Student: The target is DNA primase from Hyphomicrobiales, possibly a single domain of it: MKRRRINFERVASAALAAAPSIVSRWLPDGRREGVEWVARNPKRGDRRHGSLKINLSTGKWADFATGDGGRDLVALAAFLFDLKQPEAAEKVAGMLGVMAYDD

The starting binder is this nanobody: EVQLVESGGGLVQPGGSLTLSCAASGFTFSDNWMAWYRQAPGKKRELVAYIDDDGDTDYMDSVKGRFTISRDNAKNSVYLQMNSLRAEDTAVYYCAKLDPDGGSFTFSTADYWGQGTLVTVSS

A model of the two together, with the target as the first chain:
Amino acid sequence: MKRRRINFERVASAALAAAPSIVSRWLPDGRREGVEWVARNPKRGDRRHGSLKINLSTGKWADFATGDGGRDLVALAAFLFDLKQPEAAEKVAGMLGVMAYDD
Amino acid sequence: EVQLVESGGGLVQPGGSLTLSCAASGFTFSDNWMAWYRQAPGKKRELVAYIDDDGDTDYMDSVKGRFTISRDNAKNSVYLQMNSLRAEDTAVYYCAKLDPDGGSFTFSTADYWGQGTLVTVSS
């Protein structure tokens, strides 16, 4: 294939360094609870309870009501915005001003 | 051939304790996140707890402080210690391998599930 290689770890690390500002922007109805951002899952129509949890120290996240989860904030972006992983990495990198591609 | 075999389910009184075990084979166990899910009659399946490859854990709110997930990489096994059991904990419990391709997990990958073990909490 003709695609350049994406450095997913670099993008995820940069996102983690800015995790509180990123998750509050993406999930503005959430609240910080200790080391976690707790929000309703916008893809589920959850109106009452914050089932989606993001660890601000590690970038790991899960929705315990549905069992969806991911290792980092790039995966979270892919989940929230219905993107494939490469597209999510590109958008997150652009938002952060970091290089998504190796070359 | 991923294989996950749960055991340790049974009938227990409220306030009691139970330890679930899951024996894993067919993959590099130490590189994978593992989880326990449960499904109660008439309810949707839910994630109870996960443990990542570094041993870090998280839990659904209703089980925090009562349940402990752990792993033994030497035995390719994951465990769920369940204490202070309540009637609402009655469910079939499933061990799951969470090895996200591209960083996300999904319940729809039933090929990465055990057969389940029934936990009944009843007086």
């Amino acid at each position: 294939m003709k695609r350049r290689r994406i450095n997913f770890e670099r993008v995820a690390s940069a996102a983690l360094a800015a995790a509180p500002s990123i998750v509050s922007r993406w999930l503005p109805d959430g609240r910080r609870e200790g080391v976690e951002w707790v929000a309703r899952n916008p893809k589920r129509g959850d109106r009452r309870h914050g089932s989606l949890k993001i660890n601000l120290s590690t970038g790991k996240w899960a929705d315990f009501a549905t069992g969806d989860g991911g290792r980092d904030l790039v995966a979270l972006a892919a989940f929230l915005f219905d993107l494939k992983q490469p597209e999510a990495a590109e958008k997150v990198a652009g938002m952060l001003g970091v290089m998504a591609y190796d070359d | 051939e991923v294989q996950l075999v749960e055991s340790g389910g049974g009938l227990v009184q409220p306030g009691g304790s139970l330890t679930l075990s899951c024996a894993a084979s067919g993959f590099t166990f130490s590189d994978n996140w593992m989880a326990w899910y449960r499904q109660a009659p008439g309810k949707k399946r839910e994630l109870v707890a996960y443990i990542d490859d570094d041993g870090d854990t998280d839990y659904m709110d209703s089980v925090k402080g009562r349940f402990t997930i752990s792993r033994d990489n030497a035995k390719n096994s994951v465990y769920l210690q369940m204490n202070s059991l309540r009637a609402e904990d009655t469910a079939v419990y499933y061990c799951a391998k969470l090895d996200p391709d591209g960083g996300s997990f999904t319940f729809s990958t039933a090929d990465y599930w055990g057969q389940g073990t029934l936990v009944t909490v009843s007086s």

Tutor: Every structure and outcome here is a computed prediction, with no experiment to confirm it.

Student: Numbering sequentially along each chain, binder Asp52 in CDR2 forms a salt bridge with target Lys60, and Phe107 in CDR3 rests on target Gly67. Should D52A/F107T be considered a gain-of-binding variant?

Tutor: Yes, it gains predicted binding and becomes the parent for further variants. Ala52 and Thr107 touch those same partners. Binder Asp54 now pairs with Lys60, Asp56 settles against it, and binder Phe105 reaches target Asp68. Either replacement could be responsible.

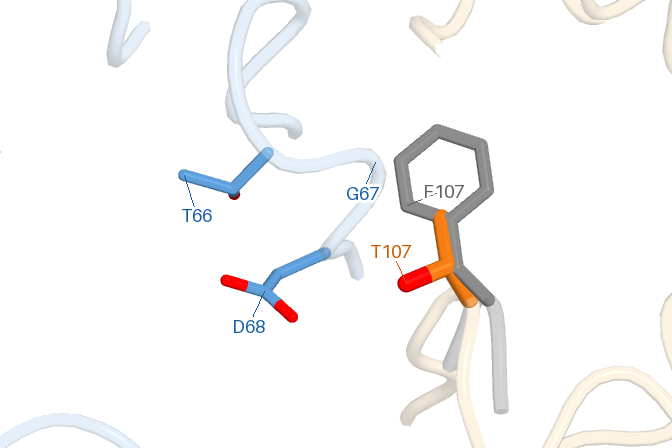
F107T near target Thr66, Gly67 and Asp68, with the old side chain gray, the new one orange and target residues blue. Throughout, dashed lines are the polar contacts of just the one model drawn; some don't hold up in repeat predictions, and the text doesn't count them.

Student: Trp33 in CDR1 lies against target Lys60 and Arg71. Is binding enhanced by W33D?

Tutor: No, predicted binding is greatly diminished, and the parent stays. No reliable binding arrangement emerges. Although aspartate complements both charges, their long side chains probably need the broad indole surface to lean on.

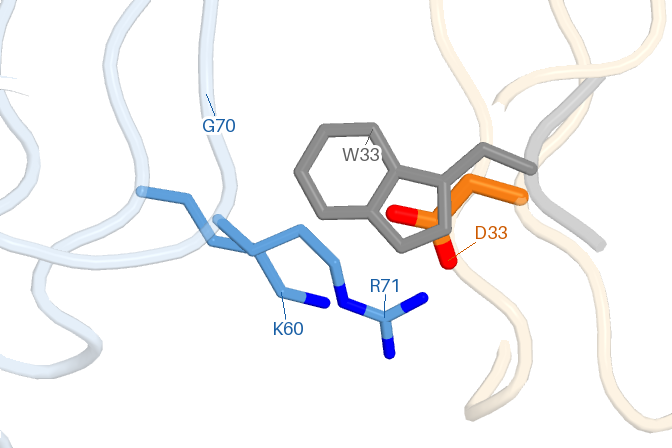
W33D beside target Lys60, Gly70 and Arg71.

Student: W33Y/D53Q changes that tryptophan along with binder Asp53, which grazes target Arg71. Does it cost us any binding?

Tutor: Yes, the predicted loss is large, and the binder cannot be placed with confidence. A smaller aromatic ring may be no substitute for tryptophan, though D53Q could share the blame.

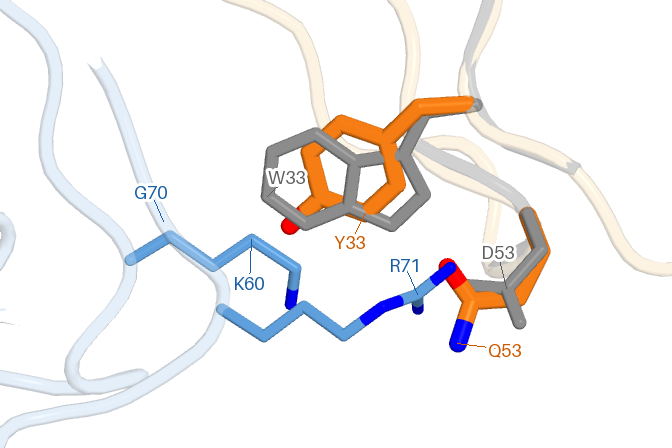
W33Y/D53Q overlaid on the parent's pose, near target Lys60, Gly70 and Arg71.

Student: Asp58 in CDR2 touches target Phe64 and sits near the similarly charged target Glu36. With D58L, does the binder become less sticky?

Tutor: Yes, it is predicted to be less sticky. Leu58 contacts target Lys53, Trp61, Ala62 and Phe64, but binder Tyr50 loses Phe64, and binder Asp61 approaches another acid, target Glu33. Accommodating leucine may disturb its neighbors.

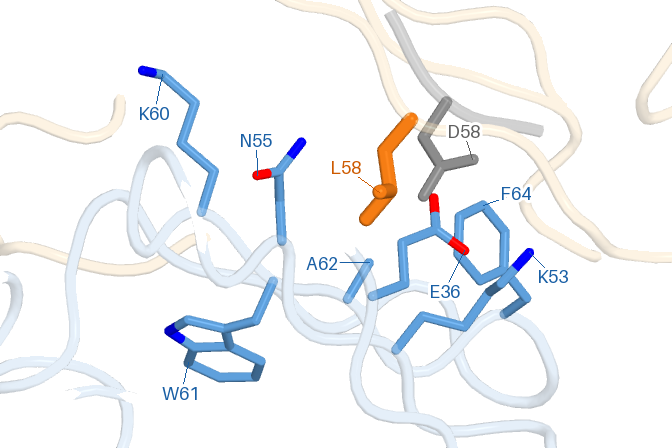
D58L among target Glu36, Lys53, Trp61, Ala62 and Phe64.

Student: Binder Asp56 is salt-bridged to target Lys60, while binder Phe105 covers target Asp68, Gly69 and Gly70. Is D56Q/F105L likely to be stickier?

Tutor: No, it is expected to be less sticky. Gln56 touches target Asn55 and Lys60 and hydrogen-bonds to target Thr58, but loses the salt bridge. Leu105 retains only Gly69, including their backbone hydrogen bond. Losing either the charge or the flat ring could matter.

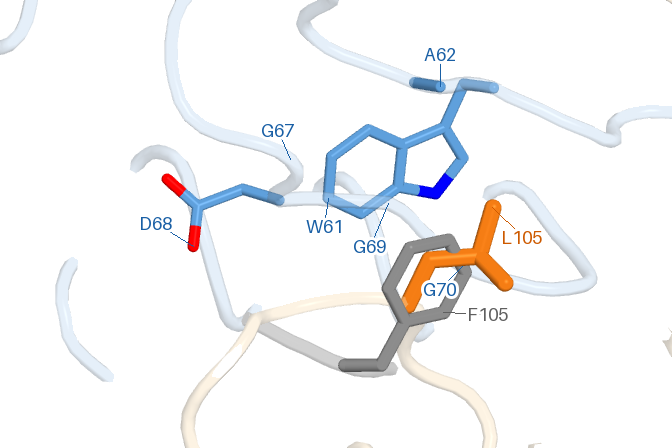
F105L beside target Asp68, Gly69 and Gly70.

Student: Asp31 in CDR1 has no lasting contact with the target. Does D31R count as a gain of binding?

Tutor: No, the predicted effect is neutral, and the replacement is not kept. Arg31 finds no stable partner either, which probably explains why reversing the charge matters so little.

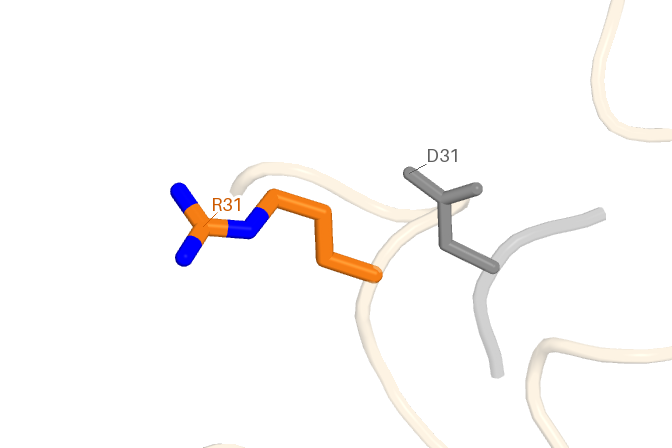
D31R, with no target residue close enough to draw.

Student: Returning to binder Phe105, lying over target Asp68 through Gly70, does F105W enhance binding?

Tutor: No, computed binding is essentially unaltered, so phenylalanine stays. Trp105 preserves those contacts and adds a hydrogen bond to the backbone of target Gly67, while binder Pro100 loses target Arg71. Either aromatic seems suited to this stretch, where glycines leave the backbone exposed.

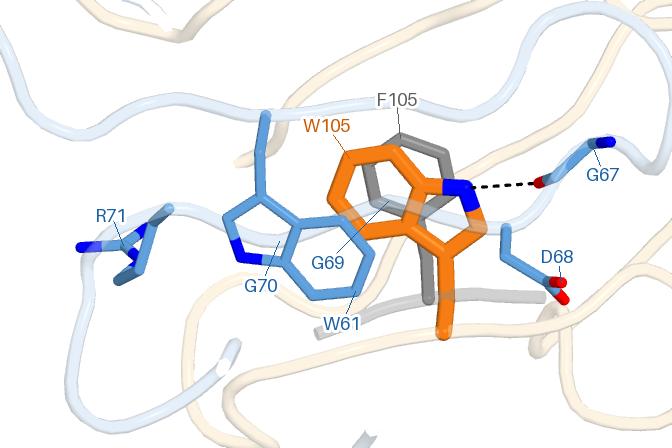
F105W alongside target Gly67 through Arg71.

Student: Ser104 in CDR3 touches target Trp61. Does S104I cost us anything?

Tutor: No, predicted binding holds, but the parent is unchanged. Ile104 instead meets target Ala75, Ala78 and Phe79, while binder Pro100 loses target Arg71. The new hydrophobic contacts may merely offset those given up.

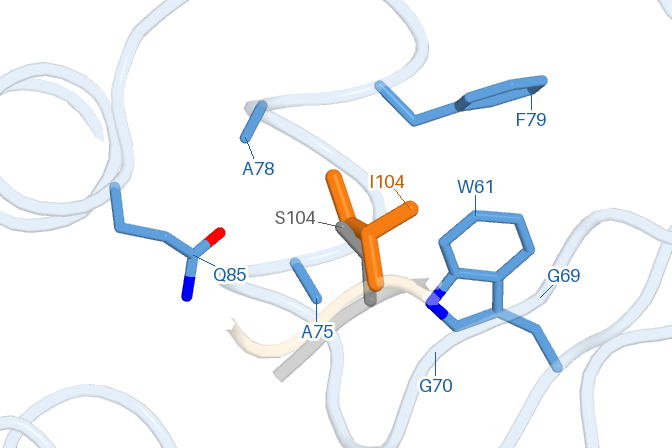
S104I near target Trp61, Ala75, Ala78 and Phe79.

Student: Binder Ala52 touches target Lys60, and binder Gly103 shares a backbone hydrogen bond with target Arg71. Does A52Q/G103H make the binder less sticky?

Tutor: Yes, less sticky in the prediction. Gln52 hydrogen-bonds to Lys60, and His103 keeps the backbone bond while touching target Phe8 and Arg71. However, binder Asp56 no longer nestles against Lys60. Crowding is plausible at either replaced position.

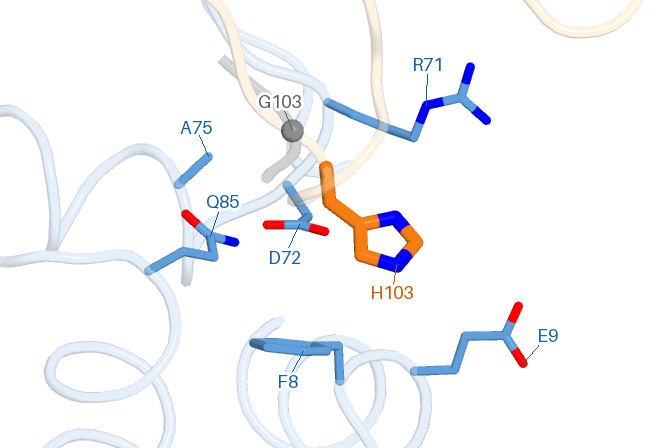
G103H near target Phe8, Arg71 and Gln85.

Student: Thr109 in CDR3 makes no consistent target contact. Is T109S likely to make the binder stickier?

Tutor: Yes, it is predicted to be stickier, and this becomes the parent. Ser109 has no consistent contact either, so the contacts do not explain the gain.

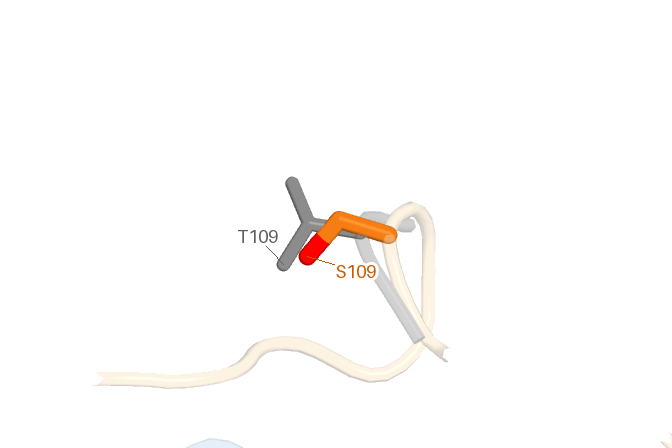
T109S, with no target residue within drawing range.

Student: In this parent, binder Ser104 only brushes target Trp61, Gly69, Gly70 and Ala75. Is S104H a gain-of-binding variant?

Tutor: No, it loses predicted binding. His104 meets target Trp61, Ala78 and Phe79, and binder Trp33 gains target Gly70. But binder Tyr50, Ala52 and Tyr59 lose their respective contacts with target Ala62, Lys60 and Lys53. Since isoleucine is tolerated, histidine's shape or polarity may be the difficulty.

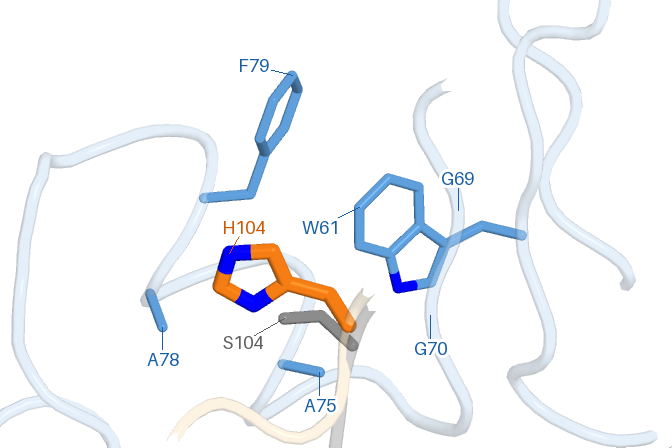
S104H near target Trp61, Ala78 and Phe79.

Student: Thr106 in CDR3 rests against target Asp68. Is binding enhanced by T106V?

Tutor: No, modelled binding is diminished. Val106 keeps Asp68 and adds target Phe79, and binder Trp33 gains target Gly70. Yet binder Tyr59 loses its hydrogen bond to target Lys53, and binder Lys64 its salt bridge to target Glu36. A polar side chain may be preferable beside the aspartate.

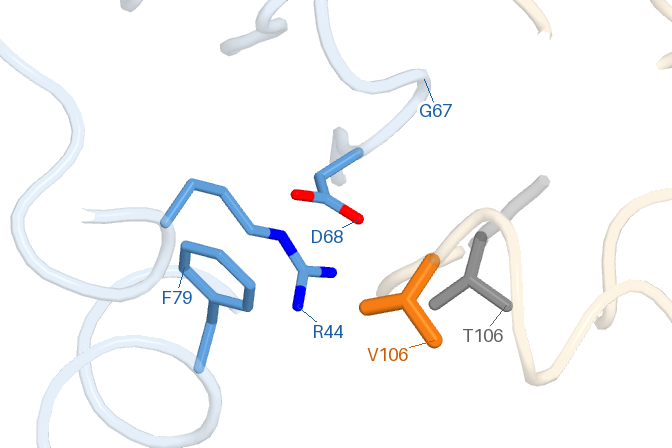
T106V beside target Asp68 and Phe79.

Student: Binder Asp58 still touches target Phe64, close to target Glu36. Does D58R carry a cost in binding?

Tutor: Yes, a large predicted cost. Arg58 forms a salt bridge with Glu36 but leaves Phe64, and binder Tyr50, Asp56 and Tyr59 each lose a contact. As with leucine, relieving the repulsion with a bulkier residue seems to disrupt the surrounding fit.

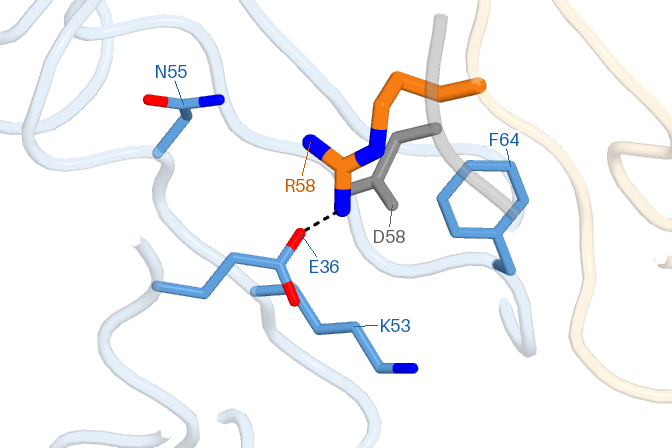
D58R near target Glu36, Lys53 and Phe64.

Student: With T106H, replacing the binder threonine that leans on target Asp68, does the binder become less sticky?

Tutor: No, it is predicted to be about equally sticky, and threonine stays. His106 hydrogen-bonds to Asp68. Taken with the valine result, this suggests that polarity suits the position.

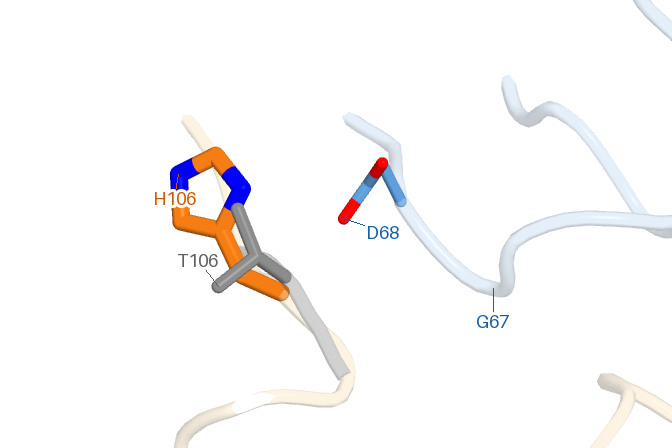
T106H beside target Gly67 and Asp68.

Student: Binder Asp54 and Asp56 both form salt bridges with target Lys60. Is D54W/D56S likely to be stickier?

Tutor: No, it is expected to be far less sticky, and no dependable complex emerges. Removing both acidic partners of Lys60 is a plausible cause, although the bulk of tryptophan could also interfere.

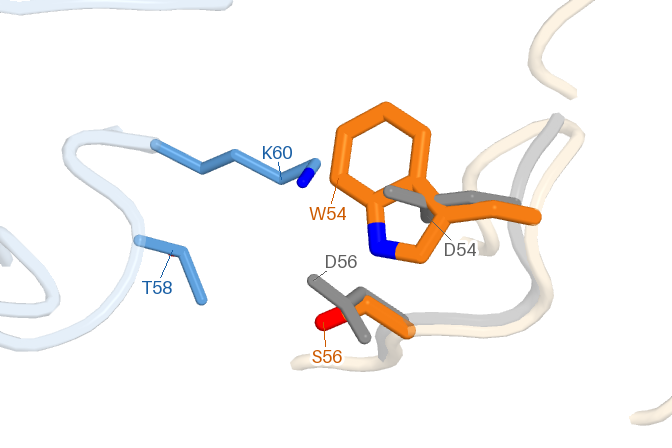
D54W/D56S overlaid on the parent's pose, near target Thr58 and Lys60.

Student: Binder Ser104 lightly touches the area around target Trp61, and binder Phe105 covers target Asp68 through Gly70. Should S104M/F105Q be considered a gain?

Tutor: No, predicted binding falls sharply. Met104 takes over the backbone hydrogen bond to target Gly69, while Gln105 only skims target Gly67. Binder Tyr50, Tyr59 and Lys64 also lose contacts. The loop appears to slip by one residue, which either replacement might encourage.

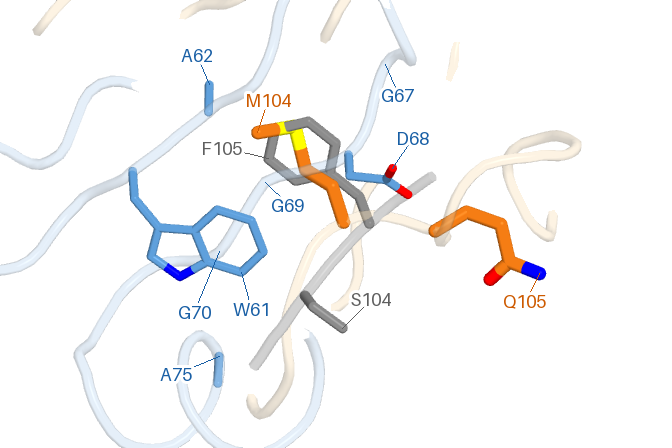
S104M/F105Q near target Trp61 and Gly67 through Gly70.

Student: Pro100 in CDR3 makes only glancing contact with target Arg71. Does P100F enhance binding?

Tutor: Yes, predicted binding is enhanced, and this becomes the parent. Phe100 lies against target Gly70 and Arg71. Its ring probably covers backbone and arginine surface that proline can scarcely reach.

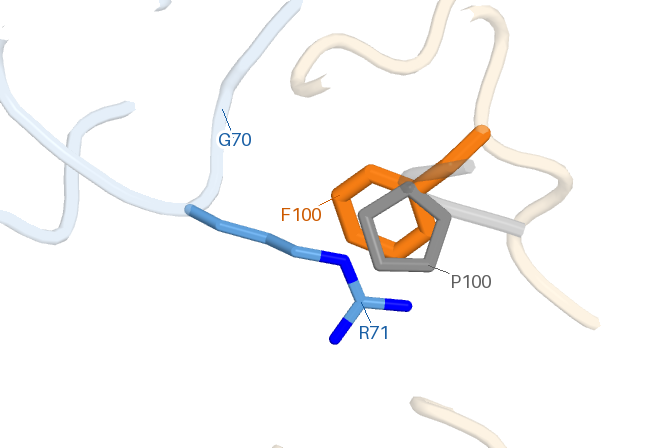
P100F beside target Gly70 and Arg71.

Student: Binder Ala52 sits against target Lys60. Does restoring aspartate with A52D cost us anything?

Tutor: Yes, predicted binding drops, so alanine stays. Asp52 regains its salt bridge to Lys60, but binder Asp54 loses its own, and binder Asp56 loses its close fit against the lysine. This isolates a benefit of alanine, which probably lets those neighboring acids engage Lys60.

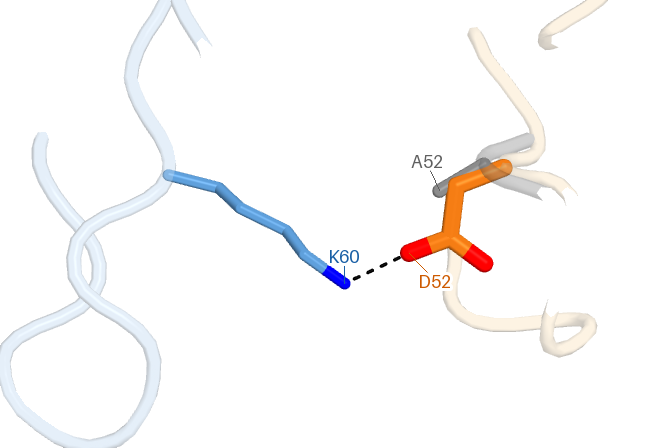
A52D beside target Lys60.

Student: Binder Thr107 now hydrogen-bonds to the backbone of target Thr66. With T107E, does the binder become less sticky?

Tutor: No, it is about equally sticky in the prediction, and threonine is retained. Glu107 trades that bond for contact with target Gly67, apparently an even exchange.

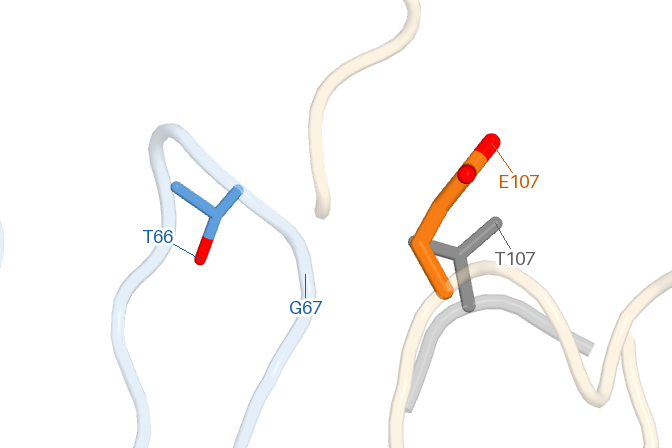
T107E near target Thr66 and Gly67.

Student: Which design comes out best overall?

Tutor: The one carrying D52A/P100F/F107T/T109S, with a confidently modelled interface and far better predicted binding than the start: EVQLVESGGGLVQPGGSLTLSCAASGFTFSDNWMAWYRQAPGKKRELVAYIADDGDTDYMDSVKGRFTISRDNAKNSVYLQMNSLRAEDTAVYYCAKLDFDGGSFTTSSADYWGQGTLVTVSS

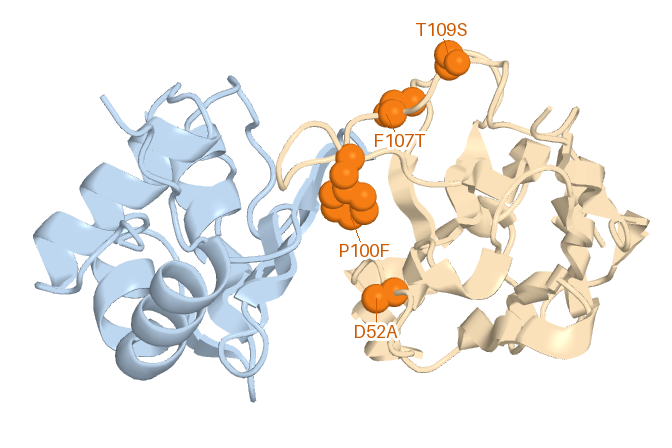
The final complex, with the target pale blue, the binder pale orange and the side chains changed by D52A/P100F/F107T/T109S as orange spheres.

Student: What does this target want from a binder?

Tutor: The predictions favor broad aromatic surfaces: binder Trp33 against target Lys60 and Arg71, Phe100 against target Gly70 and Arg71, and phenylalanine or tryptophan at 105 over the glycine-rich strand. Around target Lys60, they favor a small alanine at binder position 52 with acids at 54 and 56. Binder position 58 does best with aspartate, 106 with a polar residue, and 109, for unclear reasons, with serine.

The modelled interface also relies on backbone hydrogen bonds from binder Gly103 and Phe105. Binder Tyr37, Leu47, Tyr50 and Met60 gather around target Phe64 and Gly67, while binder Asp61 and Lys64 supply salt bridges, though no variant tests these six positions.

The predictions argue against replacing binder Trp33, enlarging 58, or placing histidine at 104 or valine at 106. Paired replacements also caution against removing the ring at 105 or the acids at 54 and 56. A new salt bridge or hydrophobic contact is a poor bargain when the neighboring interactions suffer for it.